Mutating a nanobody against an Rrf2 family regulator

The target is an Rrf2 family transcriptional regulator from the PVC group of bacteria, possibly one domain of the full protein.

Target sequence: MPATLSGMLSMPKQLEYALMVLGDMHGGTPGELFPARALCEKLDIPFDVVSKALQRMKRAEIVRSVQGKYGGYQVIRDLSHLQLSELADVVVGPNAVATCLLPGHKCRHSDSCTIRRAVRRLDQRFHALLADTSVLDLIG

Starting nanobody: QVQLVESGGALVQPGGSLRLSCAASGFTSIIGARRWYRQAPGKEREWVAGMILFIGHTSYEDSVKGRFTISRDDARNTVYLQMNSLKPEDTAVYYCNVRKGTDYWGQGTQVTVSS

Structure prediction before any mutation:
């Protein structure tokens, strides 16, 4: 088995679970509704995290919910036009390859911090990759 | 040109095991998903198992959970379905699927579980 990159780079659980949930709904029957608890049981993932991710995706109009006994969630966004960067922003929020690049953080040695400039370039390339990768690329 | 080719279907006795293969060409082996479906005579095609390649996540329909295991060989761009403790109700044509804009199916491989 080839080694994974999980030890060097790890996907936030919120994003991983969102991809699992969207992947399951994507593989289902057109028009099918997926109750959150059924998704969690099927995929063996925590209900509290998944419920939050679904609500965030609902507010972002990636999914919709239908109330009632036979209700559940349904993907409404064209996943080929949903970039991974948008999904990450929705379910994770602000993200960067290093803490000093997050909003509200600043390197004390900003003009002399050579490592921060290199890390900023890496962060820019990382976010460009996220913007160039659709959710459908990952789960289709 | 994209193609999915299933193989490994056979006649087996109840309690037996089989490993199905799905070789993909024209699809990357790094990202995307691979899904197994099956169709018994007179029934609709139903989802059995799936794998999201990049994150390695696998999922299974309740009736096969614990008996079937999906795995992969990225060098050969191939996913496998290991089927253990086979039952007569597992009798079906098994299909590999990629759902990217449209459904891509292989031609299927017949699994028959009978005495």
């Amino acid at each position: 088995m080839p080694a994974t990159l999980s030890g060097m780079l790890s996907m936030p659980k919120q994003l991983e679970y969102a991809l699992m949930v969207l992947g399951d709904m994507h593989g289902g029957t057109p028009g099918e509704l997926f109750p959150a608890r059924a998704l969690c049981e099927k995929l063996d993932i925590p209900f509290d995290v998944v419920s939050k991710a679904l609500q965030r995706m609902k507010r972002a109009e990636i999914v919709r919910s239908v109330q009632g006994k036979y209700g559940g969630y349904q993907v409404i966004r064209d996943l080929s036009h949903l970039q991974l960067s948008e999904l990450a922003d929705v379910v994770v929020g602000p993200n960067a390859v290093a803490t000093c690049l997050l909003p509200g953080h600043k390197c004390r040695h900003s003009d002399s911090c050579t490592i921060r400039r290199a890390v900023r370039r890496l962060d820019q390339r990382f976010h460009a990759l996220l913007a160039d990768t659709s959710v459908l690329d990952l789960i289709g | 040109q994209v193609q999915l080719v299933e193989s490994g279907g056979a006649l087996v006795q109840p309690g037996g095991s089989l490993r199905l293969s799905c070789a993909a060409s024209g699809f990357t082996s790094i990202i995307g998903a691979r899904r197994w479906y099956r169709q018994a005579p007179g029934k609709e095609r139903e989802w059995v198992a799936g794998m999201i390649l990049f994150i390695g996540h696998t999922s299974y329909e309740d009736s096969v959970k614990g008996r079937f295991t999906i795995s992969r060989d990225d060098a050969r761009n191939t996913v496998y379905l290991q089927m253990n403790s086979l039952k007569p109700e597992d009798t079906a044509v098994y299909y590999c699927n990629v759902r990217k804009g449209t459904d891509y199916w292989g031609q299927g491989t017949q699994v028959t579980v009978s005495s």

The site spans the target's helices around Met20 and Leu43, the turn at His26–Gly28, and the chain's end, Leu136–Gly140. All structures and binding effects here are computed predictions, with no experimental measurement behind them. Numbering is sequential along each chain, without an antibody scheme. Mutations are always in the nanobody, and each mutant is compared with the template, the best design so far.

Problem: Ile31 in CDR1 packs against target Asp137 and Leu138, while Val98 in CDR3 grazes target Gly140. In what direction, if any, would Ile31→Leu with Val98→Ile move predicted binding?

Solution: Upward, and this mutant becomes the template. Both residues stay hydrophobic and keep the same partners, so the contacts do not explain the gain, and neither mutation can be credited alone.

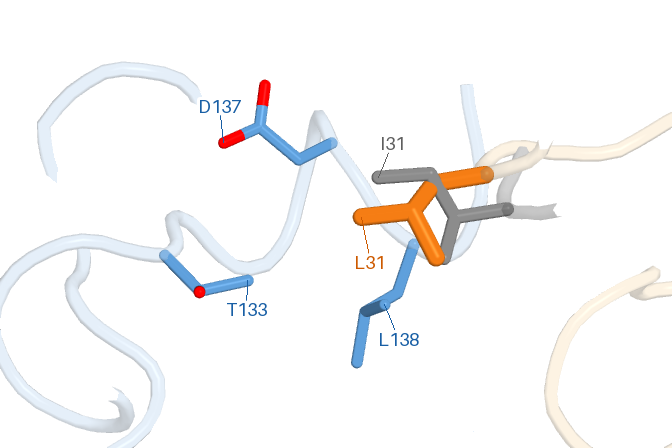
Ile31→Leu beside Thr133, Asp137 and Leu138, with the old side chain gray, the new one orange and target residues blue. Dashes in these pictures mark polar contacts in a single prediction; only those that persist from model to model count as bonds in the text.

Problem: Lys100 in CDR3 rests against target Asp137 and Gly140. True or false: Lys100→Asn is predicted to cost the nanobody some binding.

Solution: False; predicted binding improves, and Asn100 joins the template. It packs on target Leu136 and Gly140, although the nanobody's Leu31 loses its packing. A short, neutral side chain may fit this spot better than a long, flexible one.

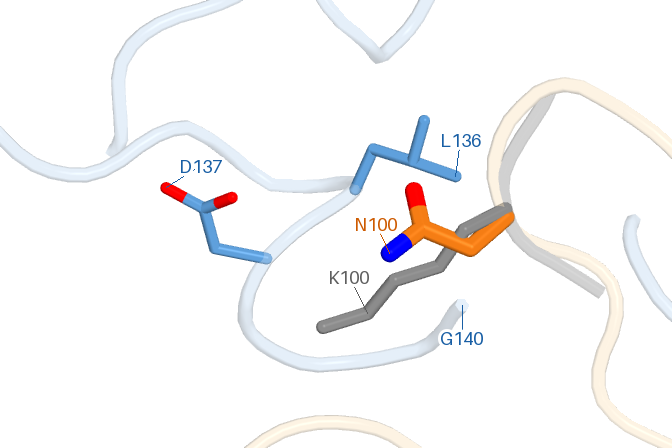
Lys100→Asn near target Leu136, Asp137 and Gly140.

Problem: In CDR1, Gly32 forms backbone hydrogen bonds with target Asp137 and Leu138. Arg35 hydrogen-bonds to the target backbone at Gly23 and Ile139 and packs on Gly27. Is Gly32→Ile with Arg35→Thr predicted to strengthen or weaken binding?

Solution: Predicted to weaken it greatly, leaving no reliable pose. Isoleucine could crowd the paired backbones, and threonine is probably too short to bridge two target segments. Either could be responsible.

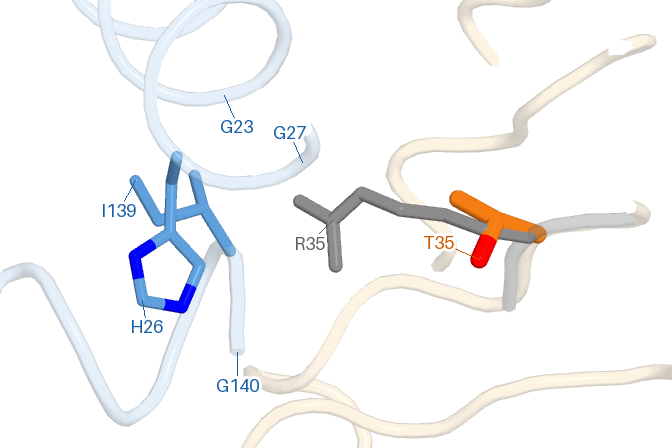
Arg35→Thr laid onto the template's pose, near target Gly23, Gly27 and Ile139.

Problem: Arg99 in CDR3 packs on target His26 and hydrogen-bonds to the backbone of His26, Gly27 and Gly28. Which way, if any, would Arg99→His move predicted binding?

Solution: Sharply downward, with no dependable placement on the target. Arginine can donate several hydrogen bonds to a turn's carbonyl oxygens, and a shorter side chain probably cannot reach them all.

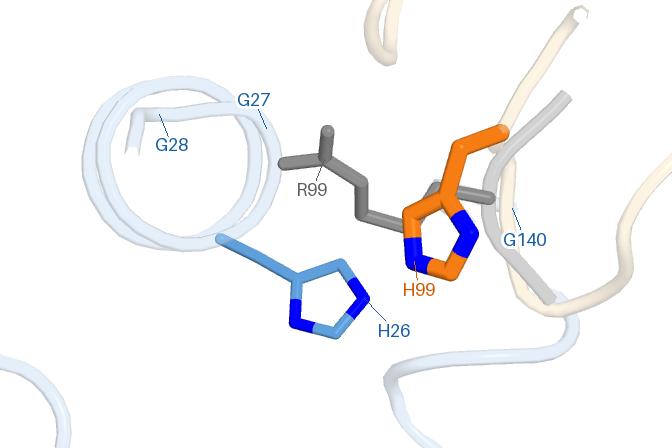
Arg99→His near target His26, Gly27 and Gly28.

Problem: Ser59 in CDR2 brushes target Leu43, and Ile98 brushes target Gly140. True or false: Ser59→Asp with Ile98→Ser would lower predicted binding.

Solution: True, and heavily; the complex can no longer be modelled with confidence. Such light contacts explain little. Aspartate might be repelled by target Asp24, or serine might remove hydrophobic support for CDR3.

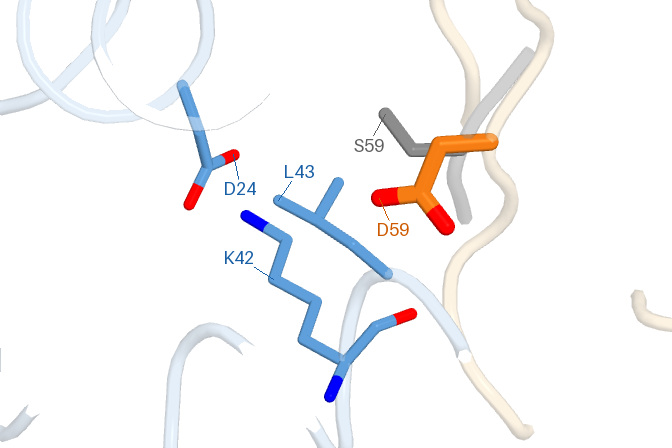
Ser59→Asp near target Asp24, Lys42 and Leu43.

Problem: Ala33 in CDR1 packs on target Ile139 and shares a backbone hydrogen bond with Gly140. Ile55 in CDR2 packs on target Met11 and Met20. Should Ala33→Phe with Ile55→Tyr strengthen or weaken modelled binding?

Solution: It is predicted to weaken it severely, and no trustworthy pose emerges. Two aromatic rings may be more than these spaces can hold, though their effects cannot be separated.

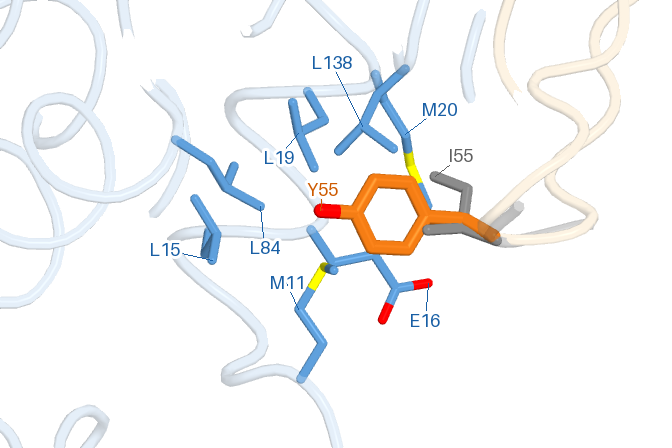
Ile55→Tyr laid onto the template's pose, near target Met11, Glu16, Leu19 and Met20.

Problem: Gly101 in CDR3 only skims target Leu136. In what direction, if any, would Gly101→Val move predicted binding?

Solution: No direction; it stays about level, and the template keeps glycine. Val101 lightly touches target Ser80 and Leu136, and the nanobody's Leu31 regains target Leu138. The position seems to have room for a side chain, but valine buries little there.

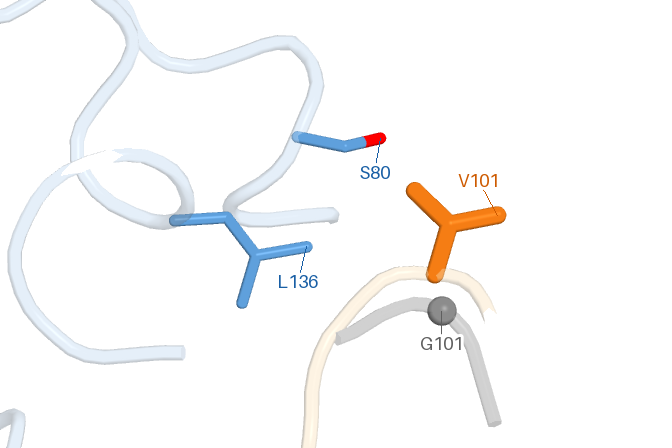
Gly101→Val near target Ser80 and Leu136.

Problem: Ile55 lies against target Met11 and Met20. True or false: Ile55→Lys is expected to cost binding.

Solution: True; the predicted loss is large. Lys55 makes no consistent contact with the target. A charged amino group is probably a poor substitute for a compact hydrocarbon beside two methionines.

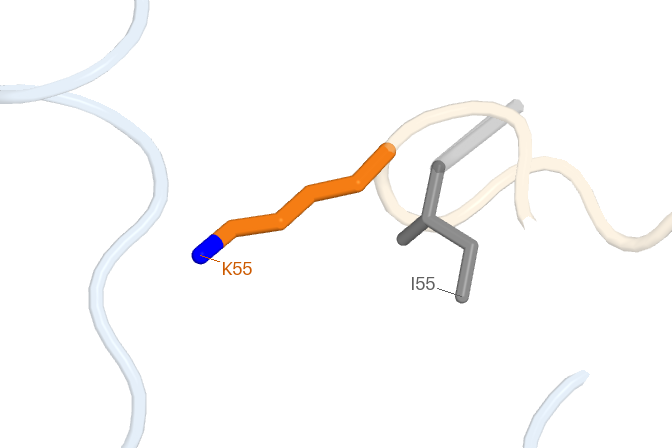
Ile55→Lys, with the template laid onto the mutant's pose.

Problem: Arg35 bonds to the target backbone at Gly23 and Ile139, and Arg99 does so at His26–Gly28. Is Arg35→Tyr with Arg99→Asn predicted to strengthen or weaken binding?

Solution: Predicted to weaken it drastically, with no credible pose. Both replacements can hydrogen-bond, but neither has arginine's charge or fan of donors. Since replacing Arg99 alone is already damaging in the models, the share due to Tyr35 is unknown.

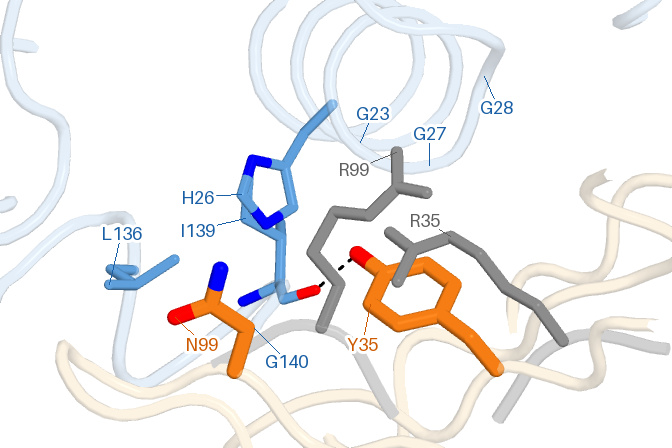
Arg35→Tyr and Arg99→Asn near target Gly23, His26, Gly27, Gly28 and Ile139.

Problem: Ala33 meets target Ile139 and Gly140, and Ser59 just reaches target Leu43. Where would Ala33→His with Ser59→His take predicted binding?

Solution: Far downward. Yet His33 keeps alanine's contacts, His59 packs on target Leu43, and Leu31 recovers target Asp137 and Leu138. Meanwhile, the nanobody's Ile52 shifts from target Ile139 to Met20, and Arg35 stops packing on target Gly27. The larger rings may disturb the central fit, outweighing the added contacts.

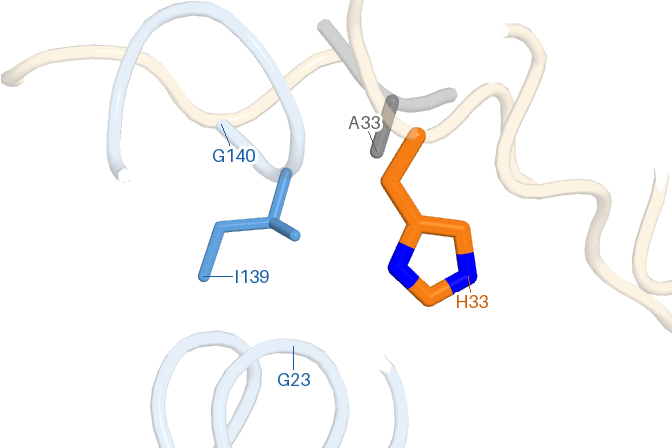
Ala33→His near target Gly23, Ile139 and Gly140.

Problem: His57 in CDR2 packs on target Met20 and Leu43, and Asn100 on target Leu136 and Gly140. True or false: His57→Arg with Asn100→Lys would reduce predicted binding.

Solution: True, by a wide margin, and the pose becomes uncertain. Earlier designs dock with Lys100, which casts suspicion on placing a charged arginine against two hydrophobic residues, but Arg57 is not tested alone.

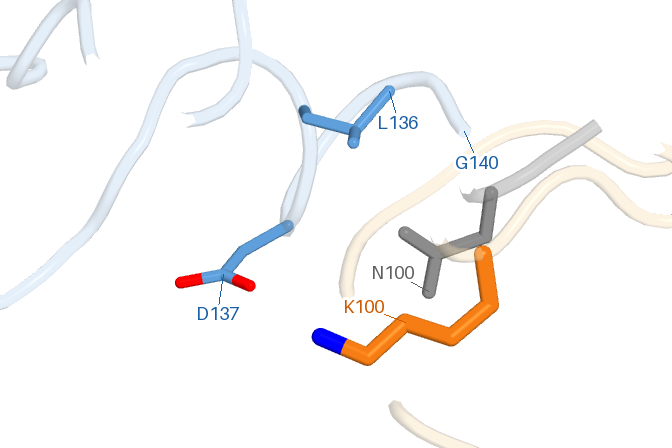
Asn100→Lys laid onto the template's pose, near target Leu136, Asp137 and Gly140.

Problem: Gly32 pairs its backbone with target Asp137 and Leu138. Is Gly32→Asp predicted to strengthen or weaken binding?

Solution: Predicted to weaken it greatly; no convincing complex forms. This close approach probably leaves little room for any side chain, and a negative charge near target Asp137 may add to the cost.

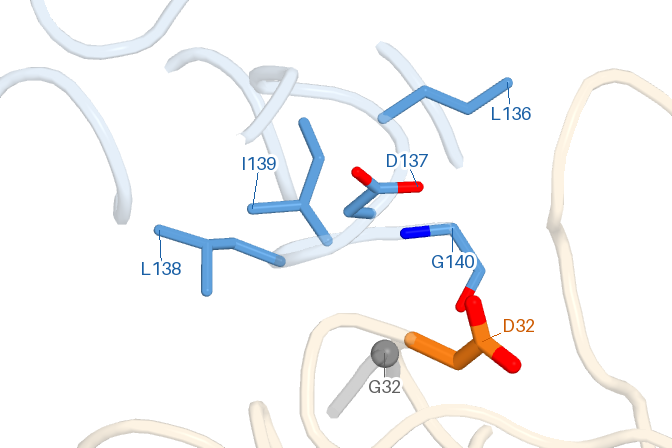
Gly32→Asp laid onto the template's pose, beside target Leu136 through Gly140.

Problem: Ile98 grazes target Gly140, and Asn100 packs on target Leu136 and Gly140. In what direction, if any, would the reversions Ile98→Val and Asn100→Lys move predicted binding?

Solution: Downward, though less steeply. Val98 still grazes target Gly140. Lys100 keeps asparagine's partners and adds a salt bridge to target Asp137, while the nanobody's Phe54 picks up target Leu5. These contacts do not explain the decline, but it agrees with the earlier preference for Asn100; an exposed salt bridge may be worth little.

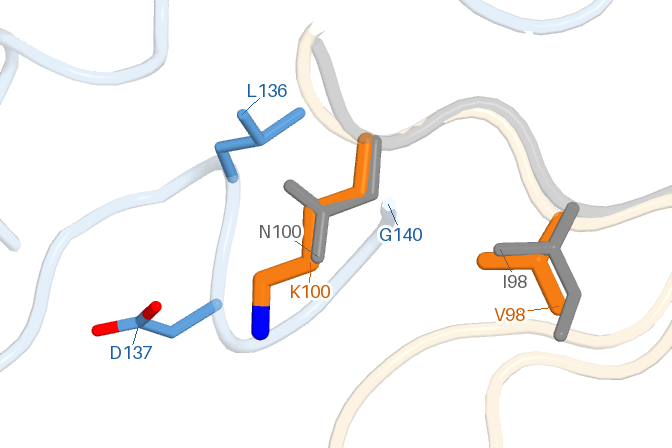
Ile98→Val and Asn100→Lys near target Leu136, Asp137 and Gly140.

Problem: Gly32 holds target Asp137 and Leu138 through backbone hydrogen bonds. True or false: Gly32→Pro would sacrifice some predicted binding.

Solution: True, a great deal of it, and no reliable pose remains. Proline lacks the backbone NH donor and restricts the loop's shape. Together with the aspartate result, this suggests that the position needs glycine's small size and flexibility.

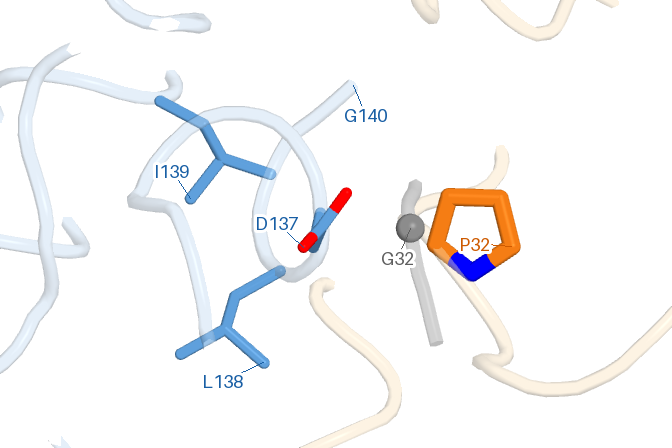
Gly32→Pro beside target Asp137, Leu138, Ile139 and Gly140.

Problem: Ile55 packs on target Met11 and Met20, and Gly101 skims target Leu136. Is Ile55→Leu with Gly101→Arg predicted to strengthen or weaken binding?

Solution: Predicted to strengthen it, and both mutations enter the template. Leu55 packs on target Glu16 instead of the methionines, Arg101 packs on target Ser80, and Leu31 regains target Leu138. Leucine preserves a compact aliphatic side chain, and arginine may reach surface that valine only brushes. Either or both could supply the gain.

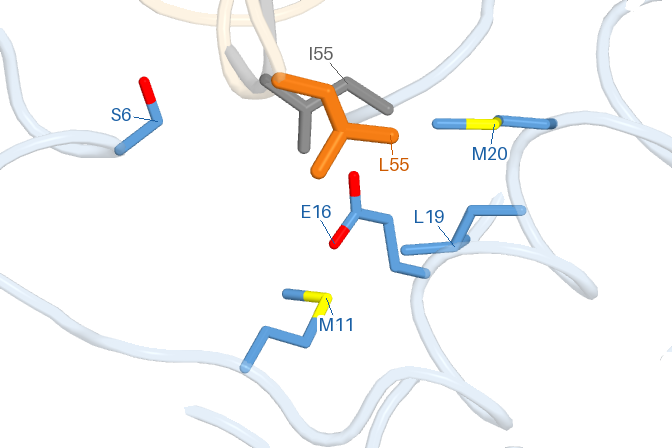
Ile55→Leu near target Met11, Glu16, Leu19 and Met20.

Problem: In CDR2, Phe54 lightly touches target Met11, and Ser59 brushes target Asp24 and Leu43. Which way, if any, would Phe54→Ser with Ser59→Lys move predicted binding?

Solution: Steeply downward, without a dependable pose. The faint original contacts do not account for this. Phenylalanine may help shape the loop, or position 59 may tolerate little beyond serine.

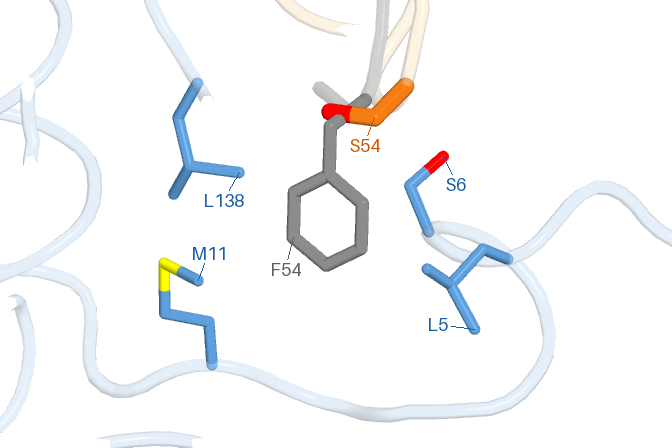
Phe54→Ser laid onto the template's pose, near target Leu5, Ser6, Met11 and Leu138.

The best design overall carries Ile31→Leu, Ile55→Leu, Val98→Ile, Lys100→Asn and Gly101→Arg. It is predicted to bind far better than the starting nanobody, with a confidently modelled interface.

Final nanobody: QVQLVESGGALVQPGGSLRLSCAASGFTSILGARRWYRQAPGKEREWVAGMILFLGHTSYEDSVKGRFTISRDDARNTVYLQMNSLKPEDTAVYYCNIRNRTDYWGQGTQVTVSS

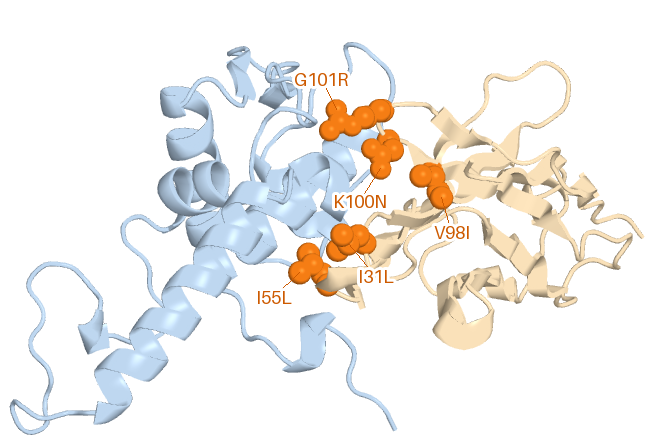
The final complex, with the target pale blue, the nanobody pale orange and side chains changed from the start as orange spheres.

Against this target, the predictions favor a binder that satisfies exposed backbone. Gly32 and Ala33 pair with the target's Asp137, Leu138 and Gly140, Arg35 links target Gly23 to Ile139, and Arg99 grips the His26–Gly28 turn, whose Gly27 also bonds to framework Tyr37. Single mutations support keeping Gly32 and Arg99; the case for Ala33 and Arg35 rests on contacts and paired mutations.

Around this center, the predictions favor moderate packing: Leu31 on target Leu138, Ile52 on target Ile139, aliphatic Leu55 on target Glu16, His57 on target Met20 and Leu43, and framework Trp47 on target Lys42. In CDR3 they favor short, neutral Asn100 against target Leu136, and accommodate hydrophobic Ile98 and a long Arg101 reaching target Ser80.

They disfavor replacing Gly32, shortening Arg99 and placing lysine at 55 or 100. Rings at 33 and replacements of Phe54, His57 or Ser59 also call for caution, although these appear only in pairs. An added contact, even a salt bridge, does not by itself mean better predicted binding.